Engineer: The target is a peptidyl-prolyl cis-trans isomerase from Gammaproteobacteria: MSEYRIDEGMEVTLHFTLKLEDGTVVDSTRDKEPATFQVGDGNLPPGFERPLEGMTGGESGSFEITPEHGFGQHNPQNVQMLSRDDFAEIEPEIGTVMSFADPAGGELPGVIVAINERQVEVDFNHPLAGRTLTFEVEVLDVKPAHTH

The starting antibody Fv, numbered sequentially along each chain, is: VH: EVQLQESGPSLVKPSQTLSLTCSVTGDSVLSNPWSWIRKFPGNKLEYMGYIYLLITTDYHPSLKSRISITRDTSKNQYYLQLNSVTTEDTATYYCASFPFIVWGAGTTVTVSS VL: DIVLTQSPATLSVTPGDSVSLSCRASQSVKSKFHWYQQKSHESPRLLIKYASSLASGIPSRFSGSGSGTDFTLSINSVETEDFGMYFCQQDDDDLITFGGGTKLEIK

Predicted starting complex, target first:
């Protein structure tokens, strides 16, 4: 086990799972390679990195990440209700990213968040804006970062 | 308006690592999947991979063993690292949003002795 | 992998001609299929999204059709600004792929 603690100057290797409030997994390393980063390199947003301070190899934790410390607040003005007729060429699926025309003359990505017989609700916010998240972590290794 | 700009070396020697930077303006590097796409001589386009959310990446299977896509949220940039390059990696490299609506201007990289 | 085969590789036309470019997928991509234009010294530009929906700012002389495996980009009355490369792209499944391109050139 590592004798080092997560702090400035450290390289960290960990597994994580990021969940919504209802337990839905939105990102995870569990079926992939673990993540490796240096503290402060910007790979993780500060709100996800800060709770890890002081953890050592072999340690696990679960942290609640509020929108302020995660992906920001949700702006309801960025949610649009589009006619189902705009989707005649392709069946919309909840959770997918699609391209939509911008009134200002261009294309914007948006996420399908709800569908009914007449309308499709499209969210143009960051997908995790306004969400409180559970950040589950298993630290595998902590060691001094190699600066060269 | 979202703008993407590639930067990095134009010449890399075989067996070395290619490192490119994409600078994102007008949007957060956290707000979209951000991708790398390359165009080979002969006009063949290849999707290389993307980075999304915290660390979720998706890589072309043929590149998986030598590619890394990372980011720096404080600089609003994301990066391509391609290890062990050969002359077959000579291409114009683009950063692009997903879906591929916004593209950078592209940067041509030659792999040569 | 889903292979996209574009034909013809090169299409030589006179301004004012109407043309069709073909792209065939090795398996169904439904309508998760898109067309891009790339003029000399420019980045690719989205033309048609979801097989037949015109992207914002694209002239109405461009149109797309098809679903499943067979897709067509049509240009009604080609203008001098339309010469360049055209690529198809799919994102239905595991790996995003592009076609080999069709060069539209002046006769």
């Amino acid at each position: 086990m590592s004798e080092y603690r997560i702090d400035e100057g450290m390289e960290v290797t960990l597994h994580f799972t990021l969940k919504l409030e209802d337990g839905t997994v939105v990102d995870s390393t569990r079926d992939k390679e673990p993540a490796t980063f240096q503290v402060g390199d910007g790979n993780l947003p500060p709100g996800f990195e800060r709770p890890l301070e002081g953890m050592t190899g072999g340690e696990s934790g679960s942290f609640e990440i509020t929108p302020e410390h995660g992906f920001g607040q949700h702006n309801p003005q960025n949610v649009q209700m589009l006619s189902r007729d705009d989707f005649a060429e392709i069946e919309p699926e909840i959770g997918t990213v699609m391209s939509f025309a911008d009134p200002a003359g261009g294309e914007l990505p948006g996420v399908i968040v709800a569908i009914n017989e007449r309308q499709v609700e499209v969210d143009f916010n960051h997908p995790l804006a306004g969400r409180t998240l559970t950040f589950e972590v298993e630290v595998l290794d902590v060691k001094p970062a190699h600066t060269h | 308006e979202v703008q993407l700009q590639e930067s990095g070396p134009s010449l890399v020697k075989p067996s070395q690592t290619l490192s490119l930077t994409c600078s994102v303006t007008g949007d957060s590097v956290l707000s979209n999947p951000w991708s790398w796409i390359r165009k080979f001589p002969g006009n063949k386009l290849e999707y290389m991979g993307y980075i999304y959310l915290l660390i979720t990446t998706d890589y072309h299977p043929s590149l998986k063993s030598r590619i890394s896509i990372t980011r720096d949220t404080s600089k609003n940039q994301y990066y391509l690292q391609l290890n062990s390059v050969t002359t077959e990696d000579t291409a114009t490299y683009y950063c692009a949003s997903f879906p591929f609506i916004v593209w950078g201007a592209g940067t041509t990289v030659t792999v040569s002795s | 992998d889903i292979v996209l085969t574009q034909s013809p590789a090169t299409l030589s036309v006179t301004p004012g001609d109407s043309v069709s470019l073909s792209c065939r997928a090795s398996q169904s991509v439904k309508s998760k299929f898109h067309w891009y234009q790339q003029k000399s010294h420019e980045s690719p530009r989205l033309l048609i999204k979801y097989a037949s929906s015109l992207a914002s700012g694209i002239p109405s002389r461009f149109s797309g059709s098809g679903s499943g495996t067979d897709f067509t980009l049509s240009i009604n009355s080609v203008e001098t600004e339309d010469f360049g490369m055209y690529f198809c792209q799919q994102d239905d499944d595991d790996l995003i792929t592009f076609g080999g391109g069709t060069k539209l050139e002046i006769k």

Analyst: All structures and outcomes here are computed predictions, with nothing measured in a lab.

Engineer: What happens to binding with heavy-chain L53→I + L54→I?

Analyst: It likely goes down. Heavy-chain L53 rests against target D27 and L128, while L54 fills a hydrophobic pocket that includes target F16, L18, F48 and F135. The variant has no reliable pose. Isoleucine's branch near the backbone may fit poorly at either position.

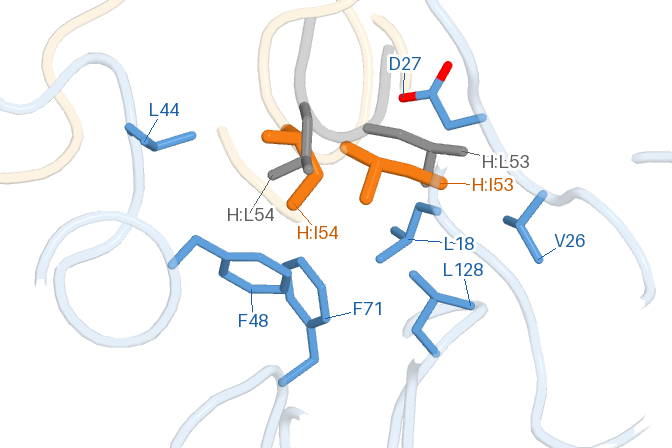
Heavy-chain L53→I + L54→I, with old side chains gray, new ones orange, and target residues including L18, D27 and F48 blue. In every panel, a dashed line is a polar contact in that particular model; the text goes by what most predictions agree on, which may be fewer bonds.

Engineer: Is heavy-chain P99→A + light-chain Y50→F enhancing, neutral or detrimental for affinity?

Analyst: Detrimental, by prediction. Heavy-chain P99 touches target V97. Light-chain Y50 lies against target I90 and M98 and hydrogen-bonds to the S99 backbone. Losing its hydroxyl could matter, but the new contacts are too uncertain to read.

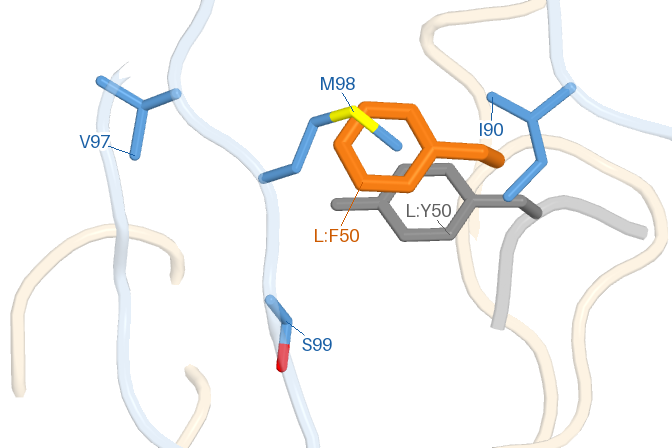
Light-chain Y50→F beside target I90, M98 and S99.

Engineer: How would you classify the heavy-chain L30→V + light-chain A55→Y variant?

Analyst: Affinity-reducing, as modelled. Heavy-chain L30 contacts target P45 and F71, and light-chain A55 grazes target E107. Valine may fall short or tyrosine may crowd, though no dependable pose shows either.

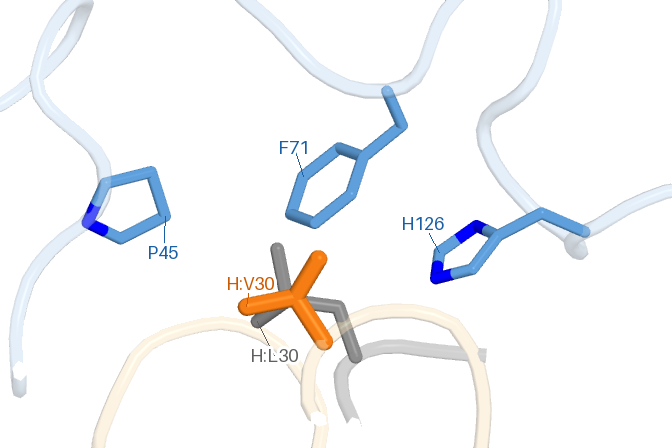
Heavy-chain L30→V near target P45, F71 and H126.

Engineer: Tell me plainly whether heavy-chain L53→E + light-chain Y50→R helps or harms.

Analyst: It harms predicted binding. The new arrangement is unresolved, but both edits put charge where there is nonpolar packing, and glutamate could also repel target D27.

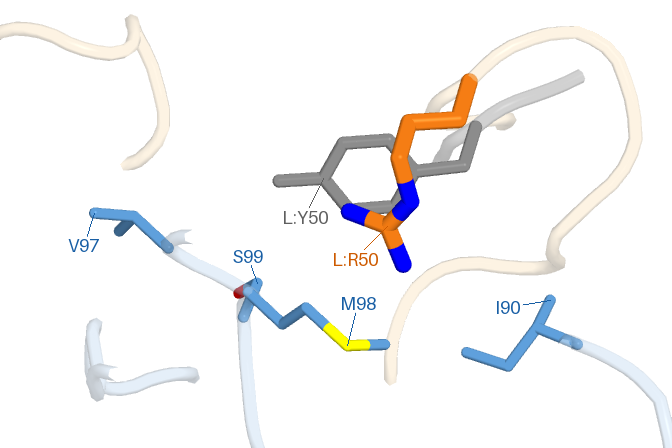
Light-chain Y50→R beside target I90, M98 and S99.

Engineer: What does heavy-chain L54→I + T56→Y do to binding?

Analyst: It likely weakens it. The edits reshape the pocket leucine and replace a small hydrogen-bond partner of target D27 with a bulky ring. Either could explain why no clear pose emerges.

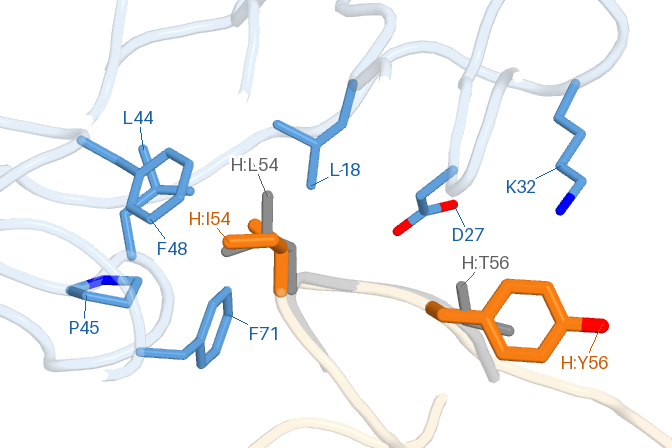
Heavy-chain L54→I + T56→Y with target L18, D27, K32 and F48.

Engineer: Classify the effect of heavy-chain L54→F + light-chain Y50→F + light-chain S56→T.

Analyst: Expected to be detrimental. Phenylalanine may overfill the pocket, light-chain position 50 loses its hydroxyl, and threonine may disturb light-chain S56's hydrogen bonds to target G106 and E107. Without a trustworthy pose, these remain inferences.

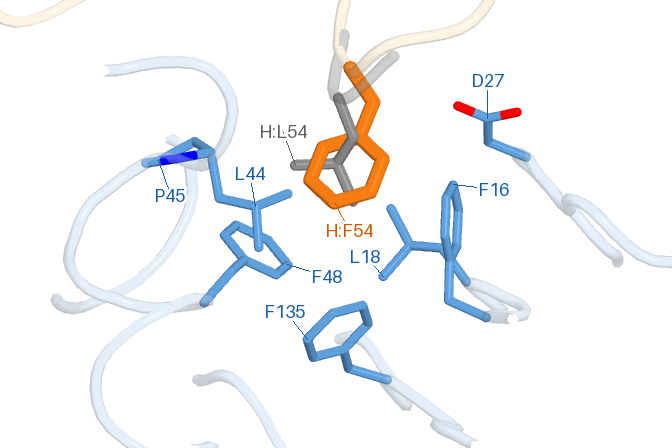
Heavy-chain L54→F among target F16, L18, F48 and F135.

Engineer: Is heavy-chain L30→P + heavy-chain L54→I + light-chain Y50→G affinity-enhancing, affinity-reducing or neutral?

Analyst: Predicted to be affinity-reducing. Proline could disrupt heavy-chain L30's backbone hydrogen bond to target H126, isoleucine alters the pocket fit, and glycine removes the ring against target I90 and M98. The antibody cannot be placed reliably.

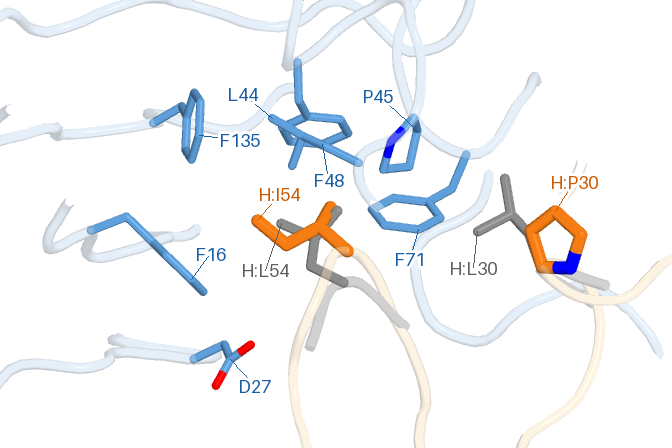
Heavy-chain L30→P + L54→I near target P45, F48 and F71.

Engineer: Does heavy-chain I55→F + light-chain S53→M help or harm?

Analyst: It helps predicted binding, and both edits join the best design so far. Heavy-chain F55 keeps target F16 and A35 and also reaches N43 and L44. Light-chain M53 meets target I90, where serine has no steady partner. Either larger side chain may contribute by covering more surface.

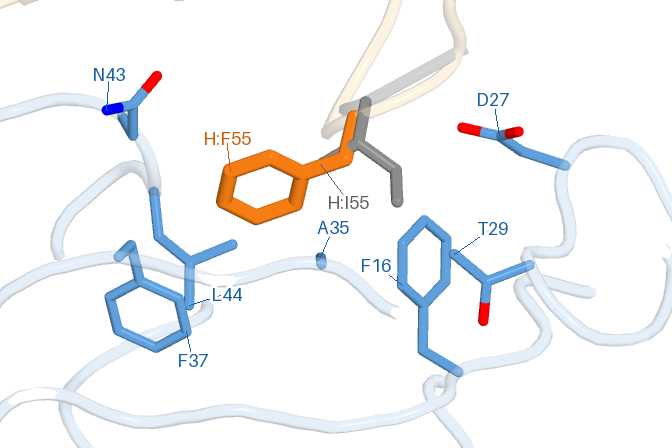
Heavy-chain I55→F with target F16, A35, N43 and L44.

Engineer: From there, what happens with heavy-chain F55→I + light-chain Y50→R?

Analyst: Binding likely drops sharply. The ring reaching target N43 and L44 goes, as does the one against target I90 and M98, and no convincing pose remains. Both variants carrying this arginine fare worse, though neither isolates it.

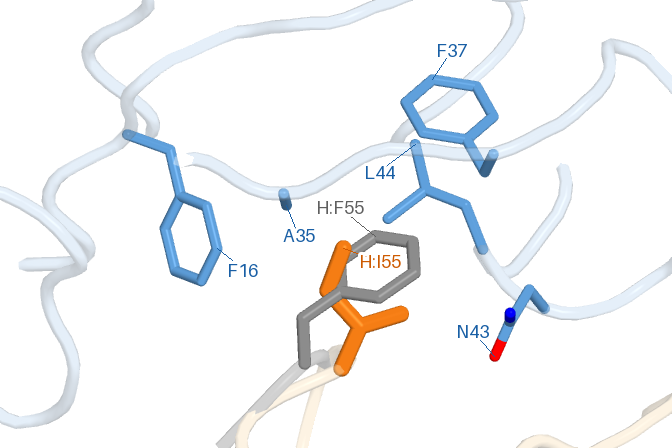
Heavy-chain F55→I with target F16, A35, N43 and L44.

Engineer: How do you class the effect of heavy-chain L54→I + F55→V?

Analyst: Detrimental to computed affinity. Heavy-chain I54 stays in the pocket, gaining target L44 but losing F71 and F135. Heavy-chain V55 keeps only target F16. These beta-branched side chains seem to fill the site less completely.

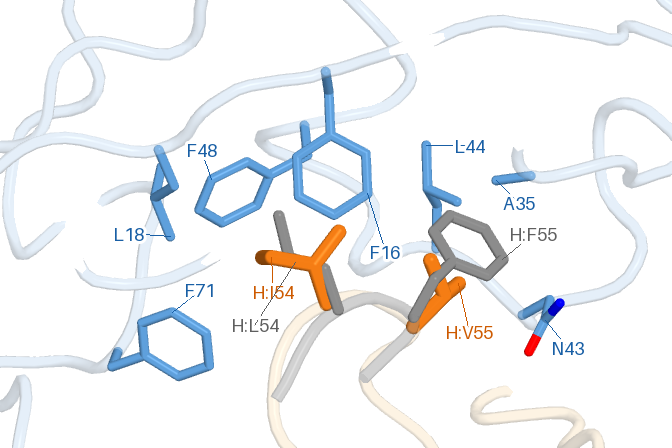
Heavy-chain L54→I + F55→V among target F16, A35, L44 and F71.

Engineer: And the heavy-chain T56→R + light-chain A55→H variant?

Analyst: Strongly affinity-reducing, by prediction. Heavy-chain T56 hydrogen-bonds to target D27, and light-chain A55 just brushes target E107. Arginine and histidine might seem suited to those acids, yet the variant finds no credible pose. Crowding is possible, but the contacts don't settle it.

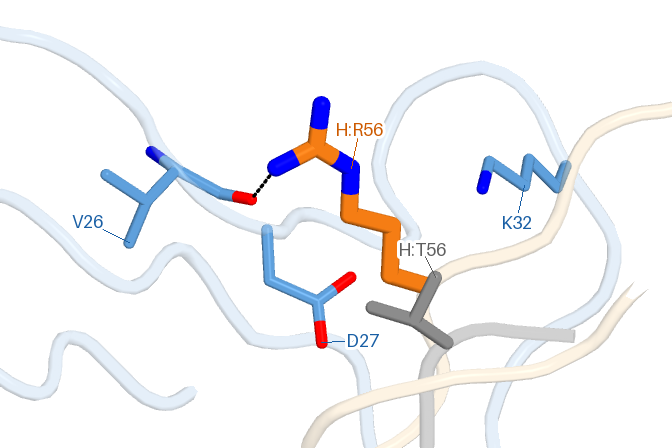
Heavy-chain T56→R near target V26, D27 and K32.

Engineer: Plainly, does heavy-chain N32→G + W34→N help or harm?

Analyst: It helps modelled binding, so both edits carry forward. Heavy-chain N32 only skims target P109, while W34 and both replacements lack steady target contacts. Elsewhere, light-chain S56 gains target A101, and the heavy chain loses some packing on target F71 and V97. These shifts don't explain the gain.

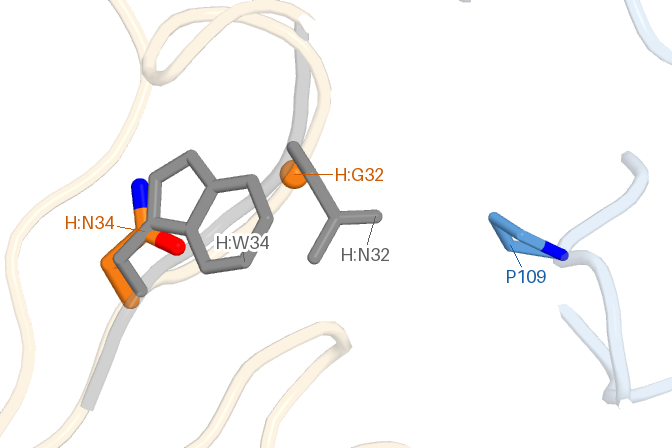
Heavy-chain N32→G + W34→N with target P109.

Engineer: Where does binding go with heavy-chain F55→P + heavy-chain T56→A + light-chain S56→A?

Analyst: Likely down. Proline gives up the ring's packing on target F16, A35, F37, N43 and L44, and both heavy-chain positions lose their hydrogen bonds to target D27. Light-chain A56 keeps its packing but has no hydroxyl for the target G106 backbone.

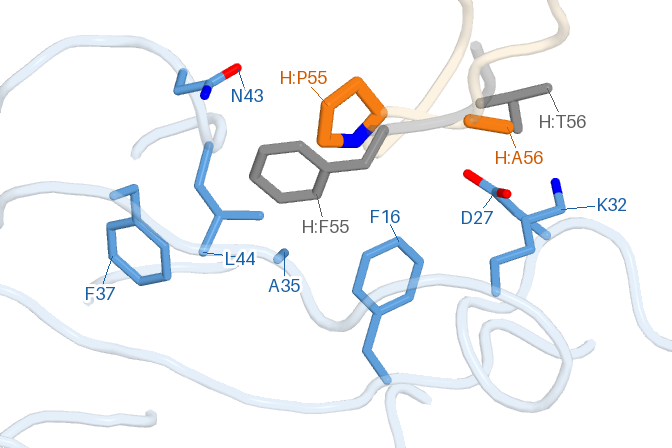
Heavy-chain F55→P + T56→A near target F16, D27, K32 and N43.

Engineer: Is heavy-chain L53→M + L54→Y enhancing, neutral or detrimental?

Analyst: Predicted to be severely detrimental. Heavy-chain Y54 sits outside the pocket, against target V26, P127 and L128, without leucine's backbone bond to D27. Heavy-chain M53 shifts from target D27 and L128 to H126 and P127. The pocket probably cannot accommodate the larger, polar-tipped ring.

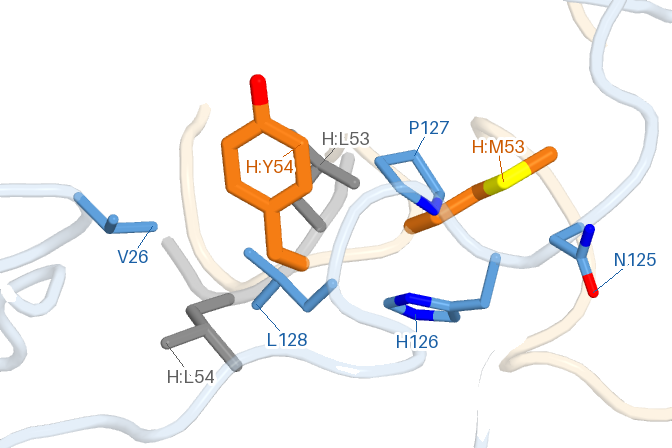
Heavy-chain L53→M + L54→Y near target V26, H126, P127 and L128, with the old binder laid onto the new pose.

Engineer: Classify the heavy-chain F100→Y + I101→N variant.

Analyst: Affinity-enhancing, as modelled, making it the best design so far. Heavy-chain Y100 meets target L108 and P109, where phenylalanine has no steady contact, and heavy-chain P99 also reaches P109. Heavy-chain N101 keeps target E107 but loses S99. The added packing may outweigh that loss.

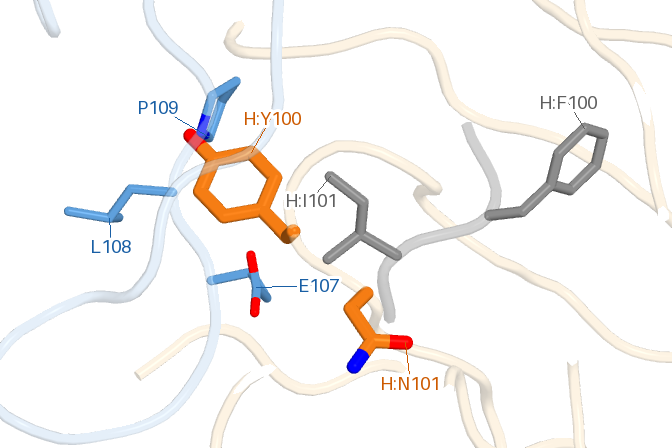
Heavy-chain F100→Y + I101→N beside target E107, L108 and P109, with the old binder laid onto the new pose.

Engineer: Does heavy-chain F55→W + T56→M + N101→L help or harm?

Analyst: It helps predicted binding, and all three edits stay. Heavy-chain W55's broader ring keeps phenylalanine's partners and adds target T29, T36 and L44, while its backbone gains a bond to K32. Heavy-chain M56 lacks threonine's hydroxyl but bonds to target D27 through its backbone. Heavy-chain L101 trades target E107 for S99, L108 and P109, a largely nonpolar patch suited to leucine. No single edit can take the credit.

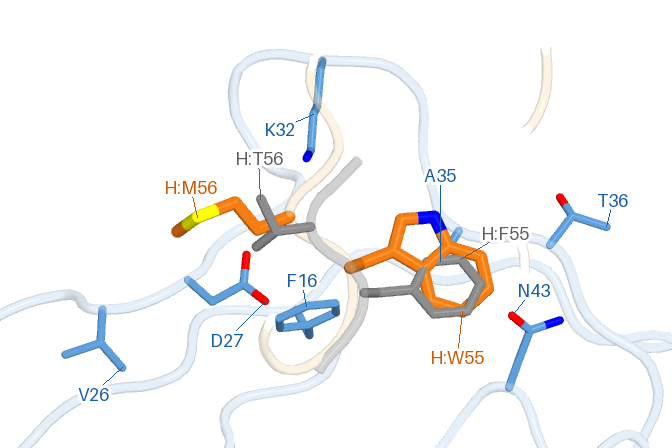
Heavy-chain F55→W + T56→M with target F16, D27, K32 and T36.

Engineer: Which design is best overall?

Analyst: That last variant, predicted to bind far better than the start. It carries heavy-chain N32→G + W34→N + I55→W + T56→M + F100→Y + I101→L and light-chain S53→M: VH: EVQLQESGPSLVKPSQTLSLTCSVTGDSVLSGPNSWIRKFPGNKLEYMGYIYLLWMTDYHPSLKSRISITRDTSKNQYYLQLNSVTTEDTATYYCASFPYLVWGAGTTVTVSS VL: DIVLTQSPATLSVTPGDSVSLSCRASQSVKSKFHWYQQKSHESPRLLIKYASMLASGIPSRFSGSGSGTDFTLSINSVETEDFGMYFCQQDDDDLITFGGGTKLEIK

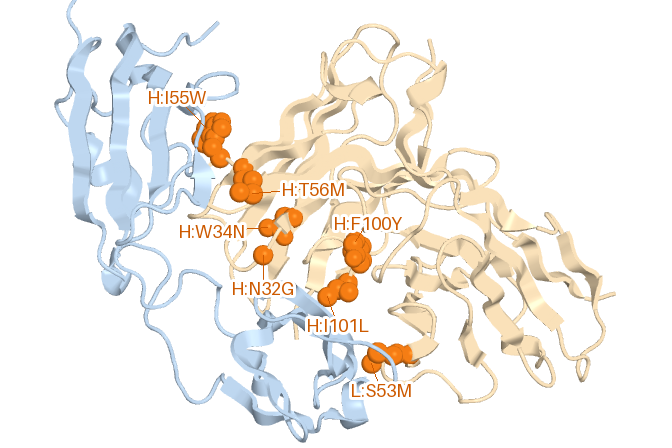
The final complex, with the target pale blue, the binder pale orange and side chains that differ from the start as orange spheres.

Engineer: What does this target want from a binder?

Analyst: The predictions favor leucine at heavy-chain 54, in the pocket around target F16, L18, F48 and F135, beside a large aromatic at 55, with the backbone of heavy-chain 54 to 56 bonding to target D27. Heavy-chain L30 and L53 add nonpolar packing, heavy-chain R71 and T73 bond to target N43 and G42, and heavy-chain L101 covers target L108 and P109.

They also favor light-chain Y50 and M53 against target I90, with polar light-chain K49, S52 and S56 engaging target S99, E89 and E107.

They disfavor variants with isoleucine or a ring at heavy-chain 54, smaller residues at heavy-chain 55, or a replacement for light-chain Y50. Every variant combines edits, so these single-position preferences are inferences.